# Substitutions in a minibinder for an HTH merR-type protein

The target is an HTH merR-type domain-containing protein.

Target sequence: MAIEIFGPEFRKNLLEDLIALNMEAMKIAQTKNAKSIEWITMKRLEKETGWGRTKLTQWREQGKFNFKRSSENGKVLYDLADVNRFLRTSGYEKGETT

Starting binder sequence: SQPEVEKSIEELKRVHREVVTAPALSSKKLKLLLSLIEKLISLLEKELRENPGDMDNVIAISIAKSYRKKVKELIRVAKAEENN

The predicted pose of the binder on its target:
Amino acid sequence: MAIEIFGPEFRKNLLEDLIALNMEAMKIAQTKNAKSIEWITMKRLEKETGWGRTKLTQWREQGKFNFKRSSENGKVLYDLADVNRFLRTSGYEKGETT
Amino acid sequence: SQPEVEKSIEELKRVHREVVTAPALSSKKLKLLLSLIEKLISLLEKELRENPGDMDNVIAISIAKSYRKKVKELIRVAKAEENN
Repeated sequence: MAIEIFGPEFRKNLLEDLIALNMEAMKIAQTKNAKSIEWITMKRLEKETGWGRTKLTQWREQGKFNFKRSSENGKVLYDLADVNRFLRTSGYEKGETT
Repeated sequence: SQPEVEKSIEELKRVHREVVTAPALSSKKLKLLLSLIEKLISLLEKELRENPGDMDNVIAISIAKSYRKKVKELIRVAKAEENN
């Protein structure tokens, strides 16, 4: 008997299987989340974050968060979740100060 | 037991393959997948109680719980798509 069913080899295979299943589920969930990105205008971004257009524009030009143009000549749209990530990780988030 | 865990993971893999190869998410199939994950976690937690020093089993349970969390999220997505 060269192989134990519940020995080290079985446990290695189980772990590898679970890792693969978990990674495939993650990729599907990420694909669904990417399609559901809430793209918002600068006007709404100002309202949602409490920061002004001048500062948000400076951060956009510095590449601090994701944005896109809605078309070749269209307005700039912002990934609200990514802007909030930047504000949180850089200490600019308006939190519980009041 | 070892035979129960082996049977559980093989059934789980079969249903997972059905989910990822389907053209659209099915909340019904995802709920079946979730129940199979819960069964596997239960079996692994029983094994851990009987052999508490098995670090590979602790890691396997942790990964299975992460997988469960993602399947629960996919169920919410599938229900939203089905209600549109």

All structures and binding effects described here are predicted by computation, and none is measured.

## 1. V77I

Problem: What does V77I, in helix 3, do to the starting binder?

Solution: It brings a predicted gain, and this variant becomes the working design. Both valine and isoleucine rest against target K32, so the contacts offer no clear explanation, though the larger side chain may fit more snugly.

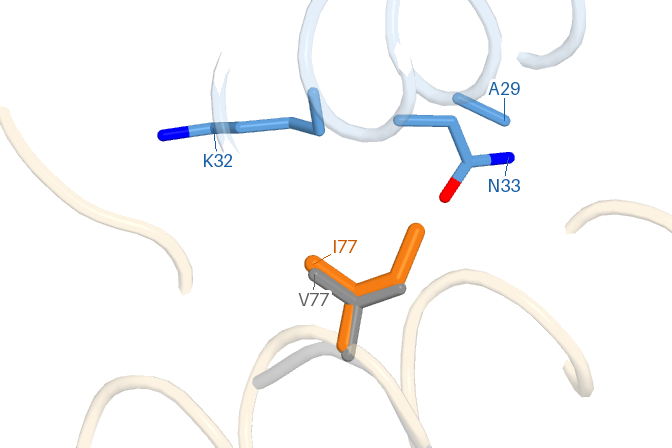
V77I beside target A29, K32 and N33, with the old binder laid onto the new pose, the old side chain gray, the new one orange and target residues blue. Only one of the repeated predictions is pictured each time, with dashes for its possible hydrogen bonds; some don't hold up in repeat predictions, and the text doesn't count them.

## 2. I9A

Problem: How does I9A, in binder helix 1, compare with the working design?

Solution: It scores below it and is dropped. Isoleucine packs against target L14, which alanine only grazes. The shorter side chain probably buries less hydrophobic surface.

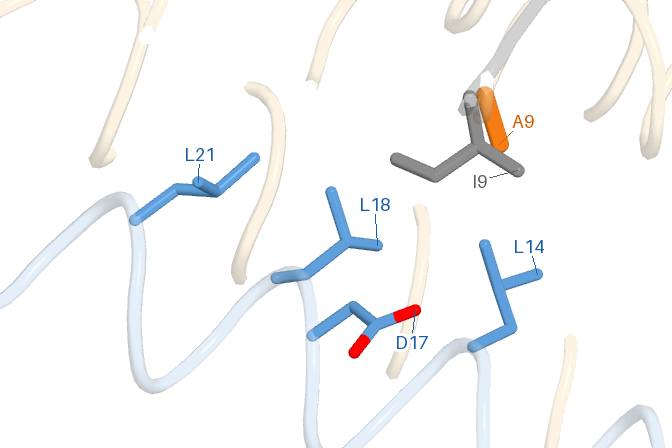
I9A with target L14, D17, L18 and L21.

## 3. I9R

Problem: What happens with I9R at the same position?

Solution: Predicted binding is reduced, so isoleucine stays. Arginine keeps the contact with target L14 and even adds a salt bridge to target D17. Together with I9A, this suggests that the site needs both bulk and nonpolar character.

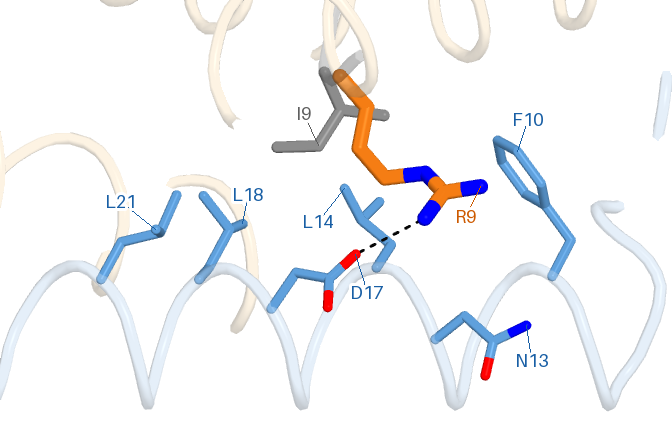
I9R among target F10, L14, D17 and L18.

## 4. D54W

Problem: D54W puts an aromatic ring in a binder loop. What follows?

Solution: Predicted binding is essentially unchanged, and aspartate is retained. Its salt bridge with target R11 gives way to tryptophan packing on that arginine, while binder Q2 loses a hydrogen bond to the backbone of target G7. The new packing may offset these losses.

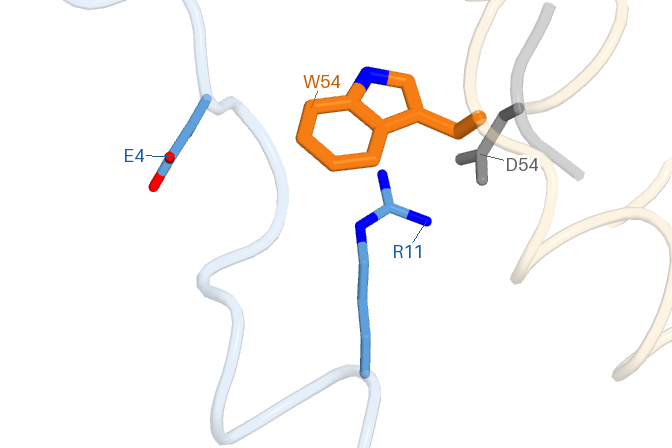
D54W near target E4 and R11.

## 5. Y67E/N84Q

Problem: How does the binder fare with Y67E/N84Q, in helix 3 and at the C-terminus?

Solution: The predicted loss is large, and neither substitution is kept. Binder Y67 lies against target L21, N22 and A25, with a backbone hydrogen bond to N22, whereas binder N84 has no lasting contact. The variant cannot be placed reliably on the target. Exchanging a packed ring for a charge is the likelier cause, but the pair does not isolate it.

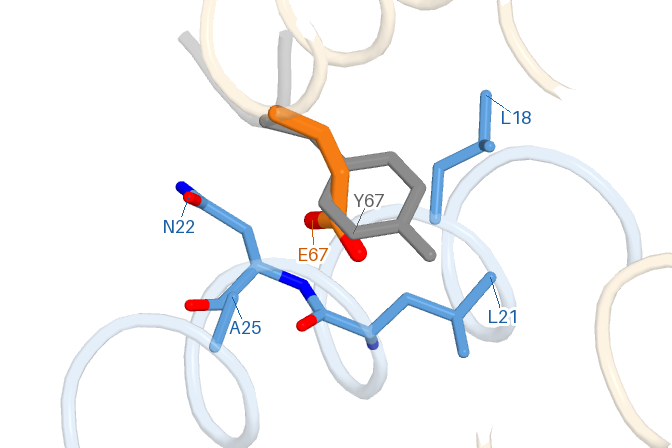
Y67E with target L18, L21, N22 and A25.

## 6. M55E

Problem: What is the effect of M55E, early in binder helix 3?

Solution: The variant scores level with the working design and is set aside. Neither side chain engages the target consistently, which may explain why the charge is tolerated.

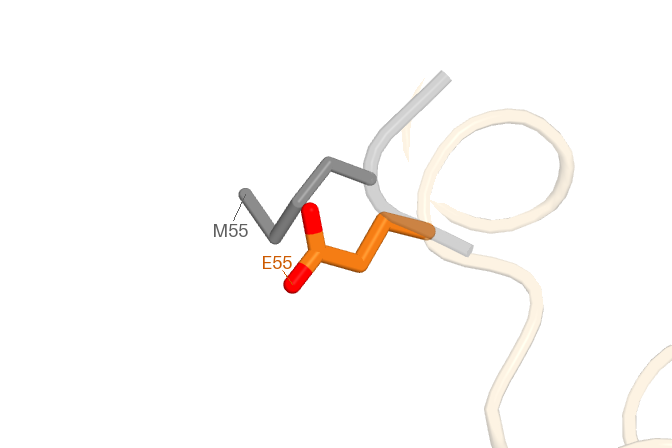
M55E, with no target residue near enough to draw.

## 7. E73N

Problem: E73N places a shorter, neutral side chain in binder helix 3. How does it fare?

Solution: The variant is expected to be a weaker binder, so glutamate remains. Glutamate hydrogen-bonds to target N33, while asparagine merely brushes target A29, perhaps for lack of reach. The backbone hydrogen bond between binder Y67 and target N22 also disappears.

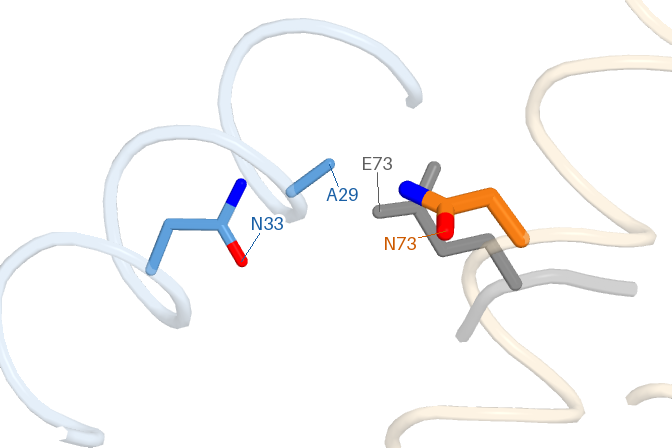
E73N beside target A29 and N33.

## 8. K70N

Problem: K70N does likewise one turn earlier. What is the result?

Solution: Predicted binding is improved, and K70N joins the working design. Asparagine keeps lysine's packing against target A25 and M26 and adds a hydrogen bond to target N22. Its compact amide may suit that partner, although lysine makes such a bond in the starting binder too. Other shifts could contribute: binder V20 meets target E24 and binder R76 bonds to target N33, while binder L12 leaves target L21.

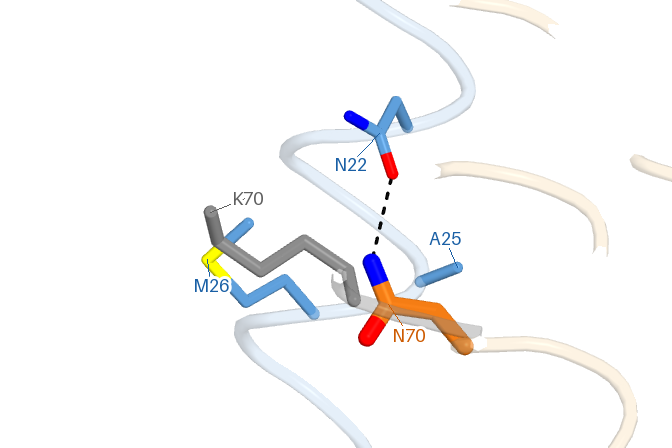
K70N with target N22, A25 and M26.

## 9. V20G/Y67S

Problem: What comes of V20G/Y67S, in binder helices 1 and 3?

Solution: The pair scores far below the working design and is discarded. Beforehand, valine packs against target E24 and I28, and tyrosine against target L21, N22 and A25. Afterward, no dependable bound arrangement emerges. Both substitutions remove packing surface, and glycine can destabilize a helix, so either could be responsible.

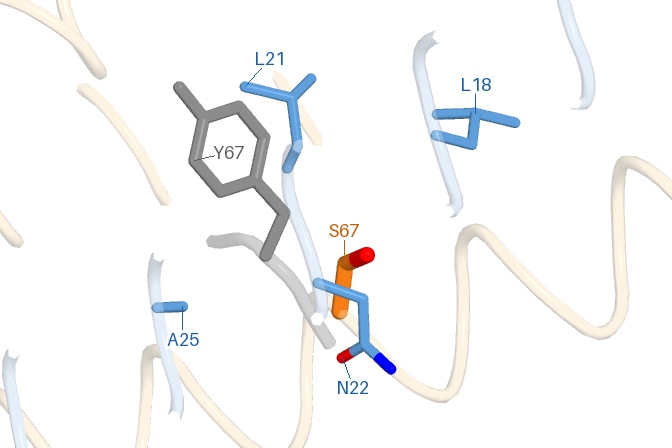
Y67S with target L18, L21, N22 and A25.

## 10. Q2E

Problem: How does Q2E, at the start of binder helix 1, affect predicted binding?

Solution: It makes little difference, and glutamine stays. Both side chains lie against target F6 and F10, but glutamate lacks the hydrogen bond to the backbone of target G7. Binder I9 picks up target L18, while binder R17 loses a salt bridge to target E24. The preserved packing may matter more than these polar links.

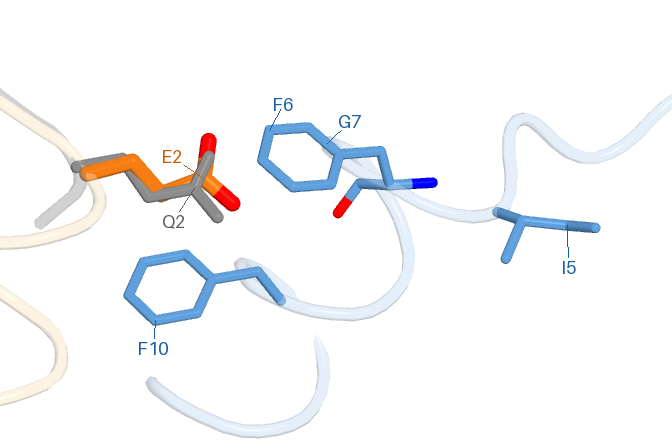
Q2E near target I5, F6, G7 and F10.

## 11. D56F/N57F

Problem: D56F/N57F places neighboring aromatic rings in binder helix 3. What is the outcome?

Solution: The variant is expected to be a stronger binder, and both substitutions are carried forward. Binder position 56 gives up its salt bridge to target R11, still packs against target R11 and L15, and now reaches target L14. Position 57 goes from skimming target R11 to resting on target F6. Binder L44 loses contact with that ring, and binder Q2 moves its hydrogen bond along the target backbone from G7 to F6. Better coverage of this hydrophobic patch plausibly explains the gain, though neither substitution can be credited alone.

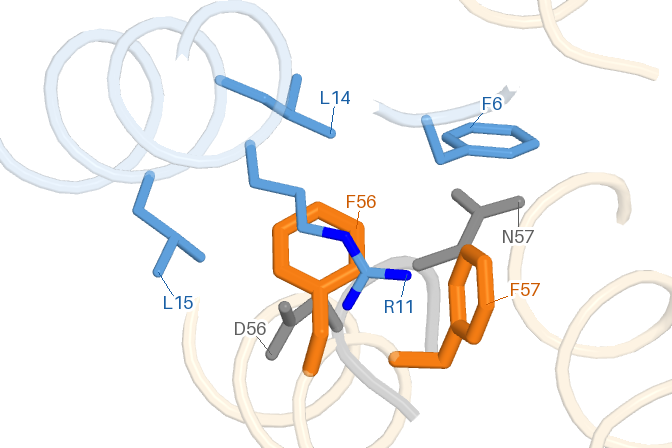
D56F/N57F with target F6, R11, L14 and L15.

## 12. V5A

Problem: Where does V5A, in binder helix 1, rank?

Solution: It roughly ties with the working design, which keeps valine. Alanine still touches target F6 and F10. Added contacts may compensate for its size: binder Q2, I9 and F56 pick up target G7, D17 and F6, respectively.

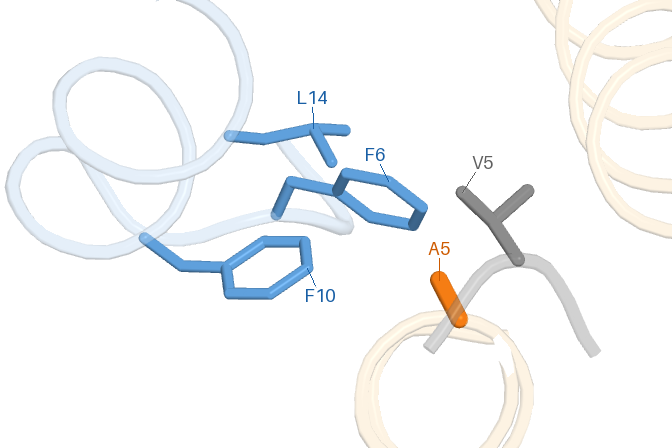
V5A beside target F6, F10 and L14.

## 13. Y67F/I77D

Problem: What does Y67F/I77D do in binder helix 3?

Solution: Predicted binding is sharply reduced, and the pair is rejected. Phenylalanine preserves tyrosine's packing on target L21, N22 and A25, but the backbone hydrogen bond to N22 is gone. Aspartate loses isoleucine's packing on target A29 and K32 and scarcely reaches target N33. Binder N70, E73 and E81 also shed contacts, although binder I9 and H16 gain some. The far end of helix 3 appears to loosen, but the substitutions' effects cannot be separated.

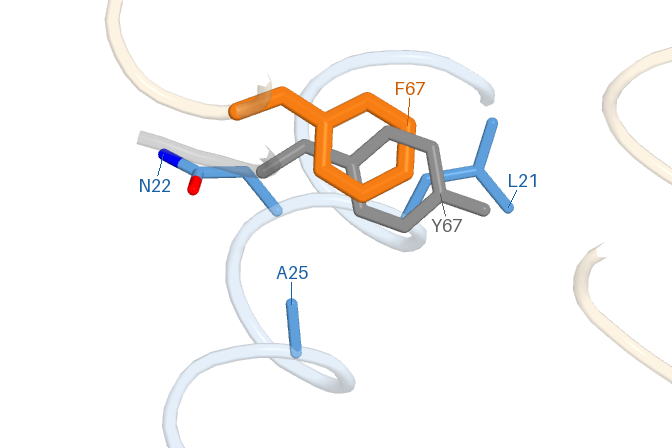
Y67F with target L21, N22 and A25.

## 14. R76K

Problem: R76K exchanges basic residues in binder helix 3. What results?

Solution: There is no appreciable predicted gain or loss, so arginine stays. Its hydrogen bond to target N33 seems dispensable, since lysine does as well without any persistent contact.

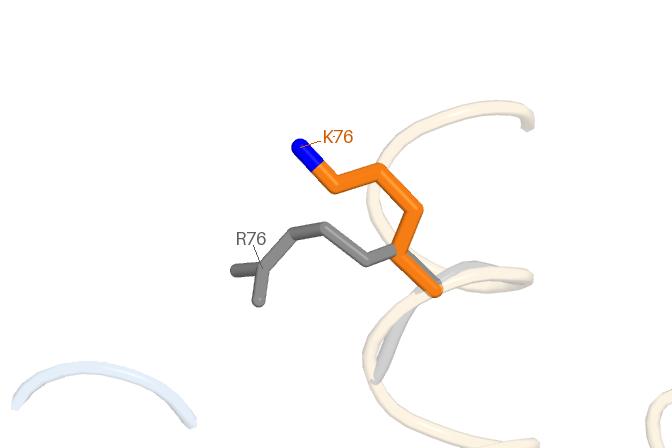
R76K, with the old binder laid onto the new pose and no target residue close enough to draw.

## 15. E47D

Problem: How does E47D, in binder helix 2, compare?

Solution: It scores about the same and is not adopted. Either acid sits against target F6, which binder F56 also touches in the variant. Exact side-chain length seems unimportant here.

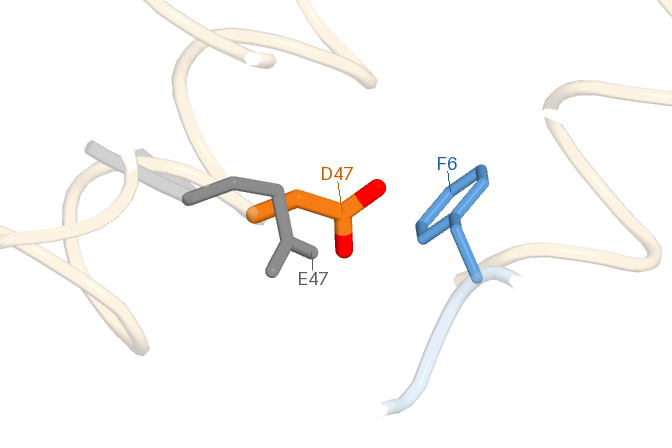
E47D beside target F6.

## 16. R17M

Problem: What happens when R17M removes a charge from binder helix 1?

Solution: Predicted binding holds steady, and the working design stands. Neither arginine nor methionine keeps a stable target contact here, so there is probably little to lose.

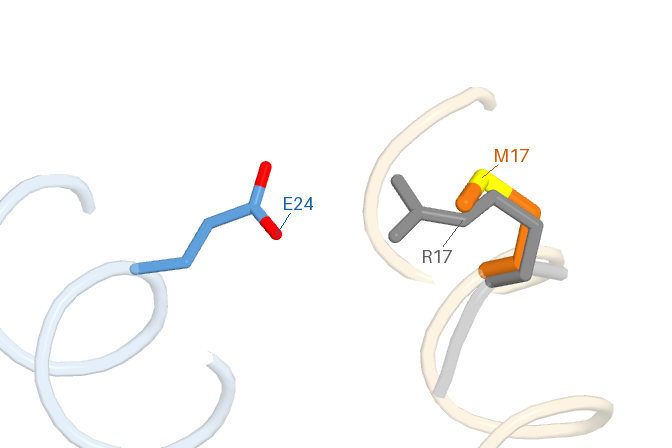
R17M near target E24.

## The final design

The best variant carries D56F/N57F/K70N/V77I. It scores far above the starting binder, and its interface is predicted with confidence.

Final binder sequence: SQPEVEKSIEELKRVHREVVTAPALSSKKLKLLLSLIEKLISLLEKELRENPGDMFFVIAISIAKSYRKNVKELIRIAKAEENN

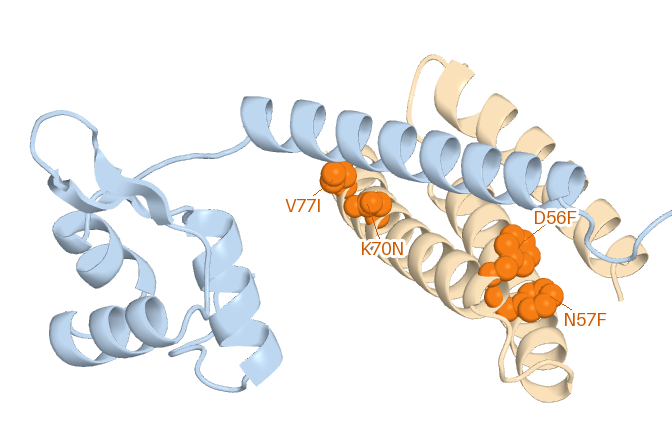
The final complex, with the target pale blue, the binder pale orange and the side chains of D56F/N57F/K70N/V77I as orange spheres.

## What this target wants from a binder

The predictions favor hydrophobic packing from binder helices 1 and 3. Position 9 prefers a bulky nonpolar side chain against target L14. Phenylalanines at 56 and 57, tested only together, suit the patch around target F6, L14 and L15, and isoleucine outperforms valine at 77, beside target K32. Binder Y67, over target L21, N22 and A25, is best retained: every variant replacing it suffers a large predicted loss, though each carries a second substitution.

The favored polar residues are asparagine at binder position 70, bonding to target N22, and glutamate at 73, reaching target N33. Binder positions 2, 5, 17, 47, 54, 55 and 76 tolerate the substitutions tried.

The predictions argue against alanine or arginine at binder position 9, asparagine at 73, and replacing Y67 alongside V20G or I77D. An added salt bridge is no assurance of a predicted gain when it costs a well-packed hydrophobic side chain.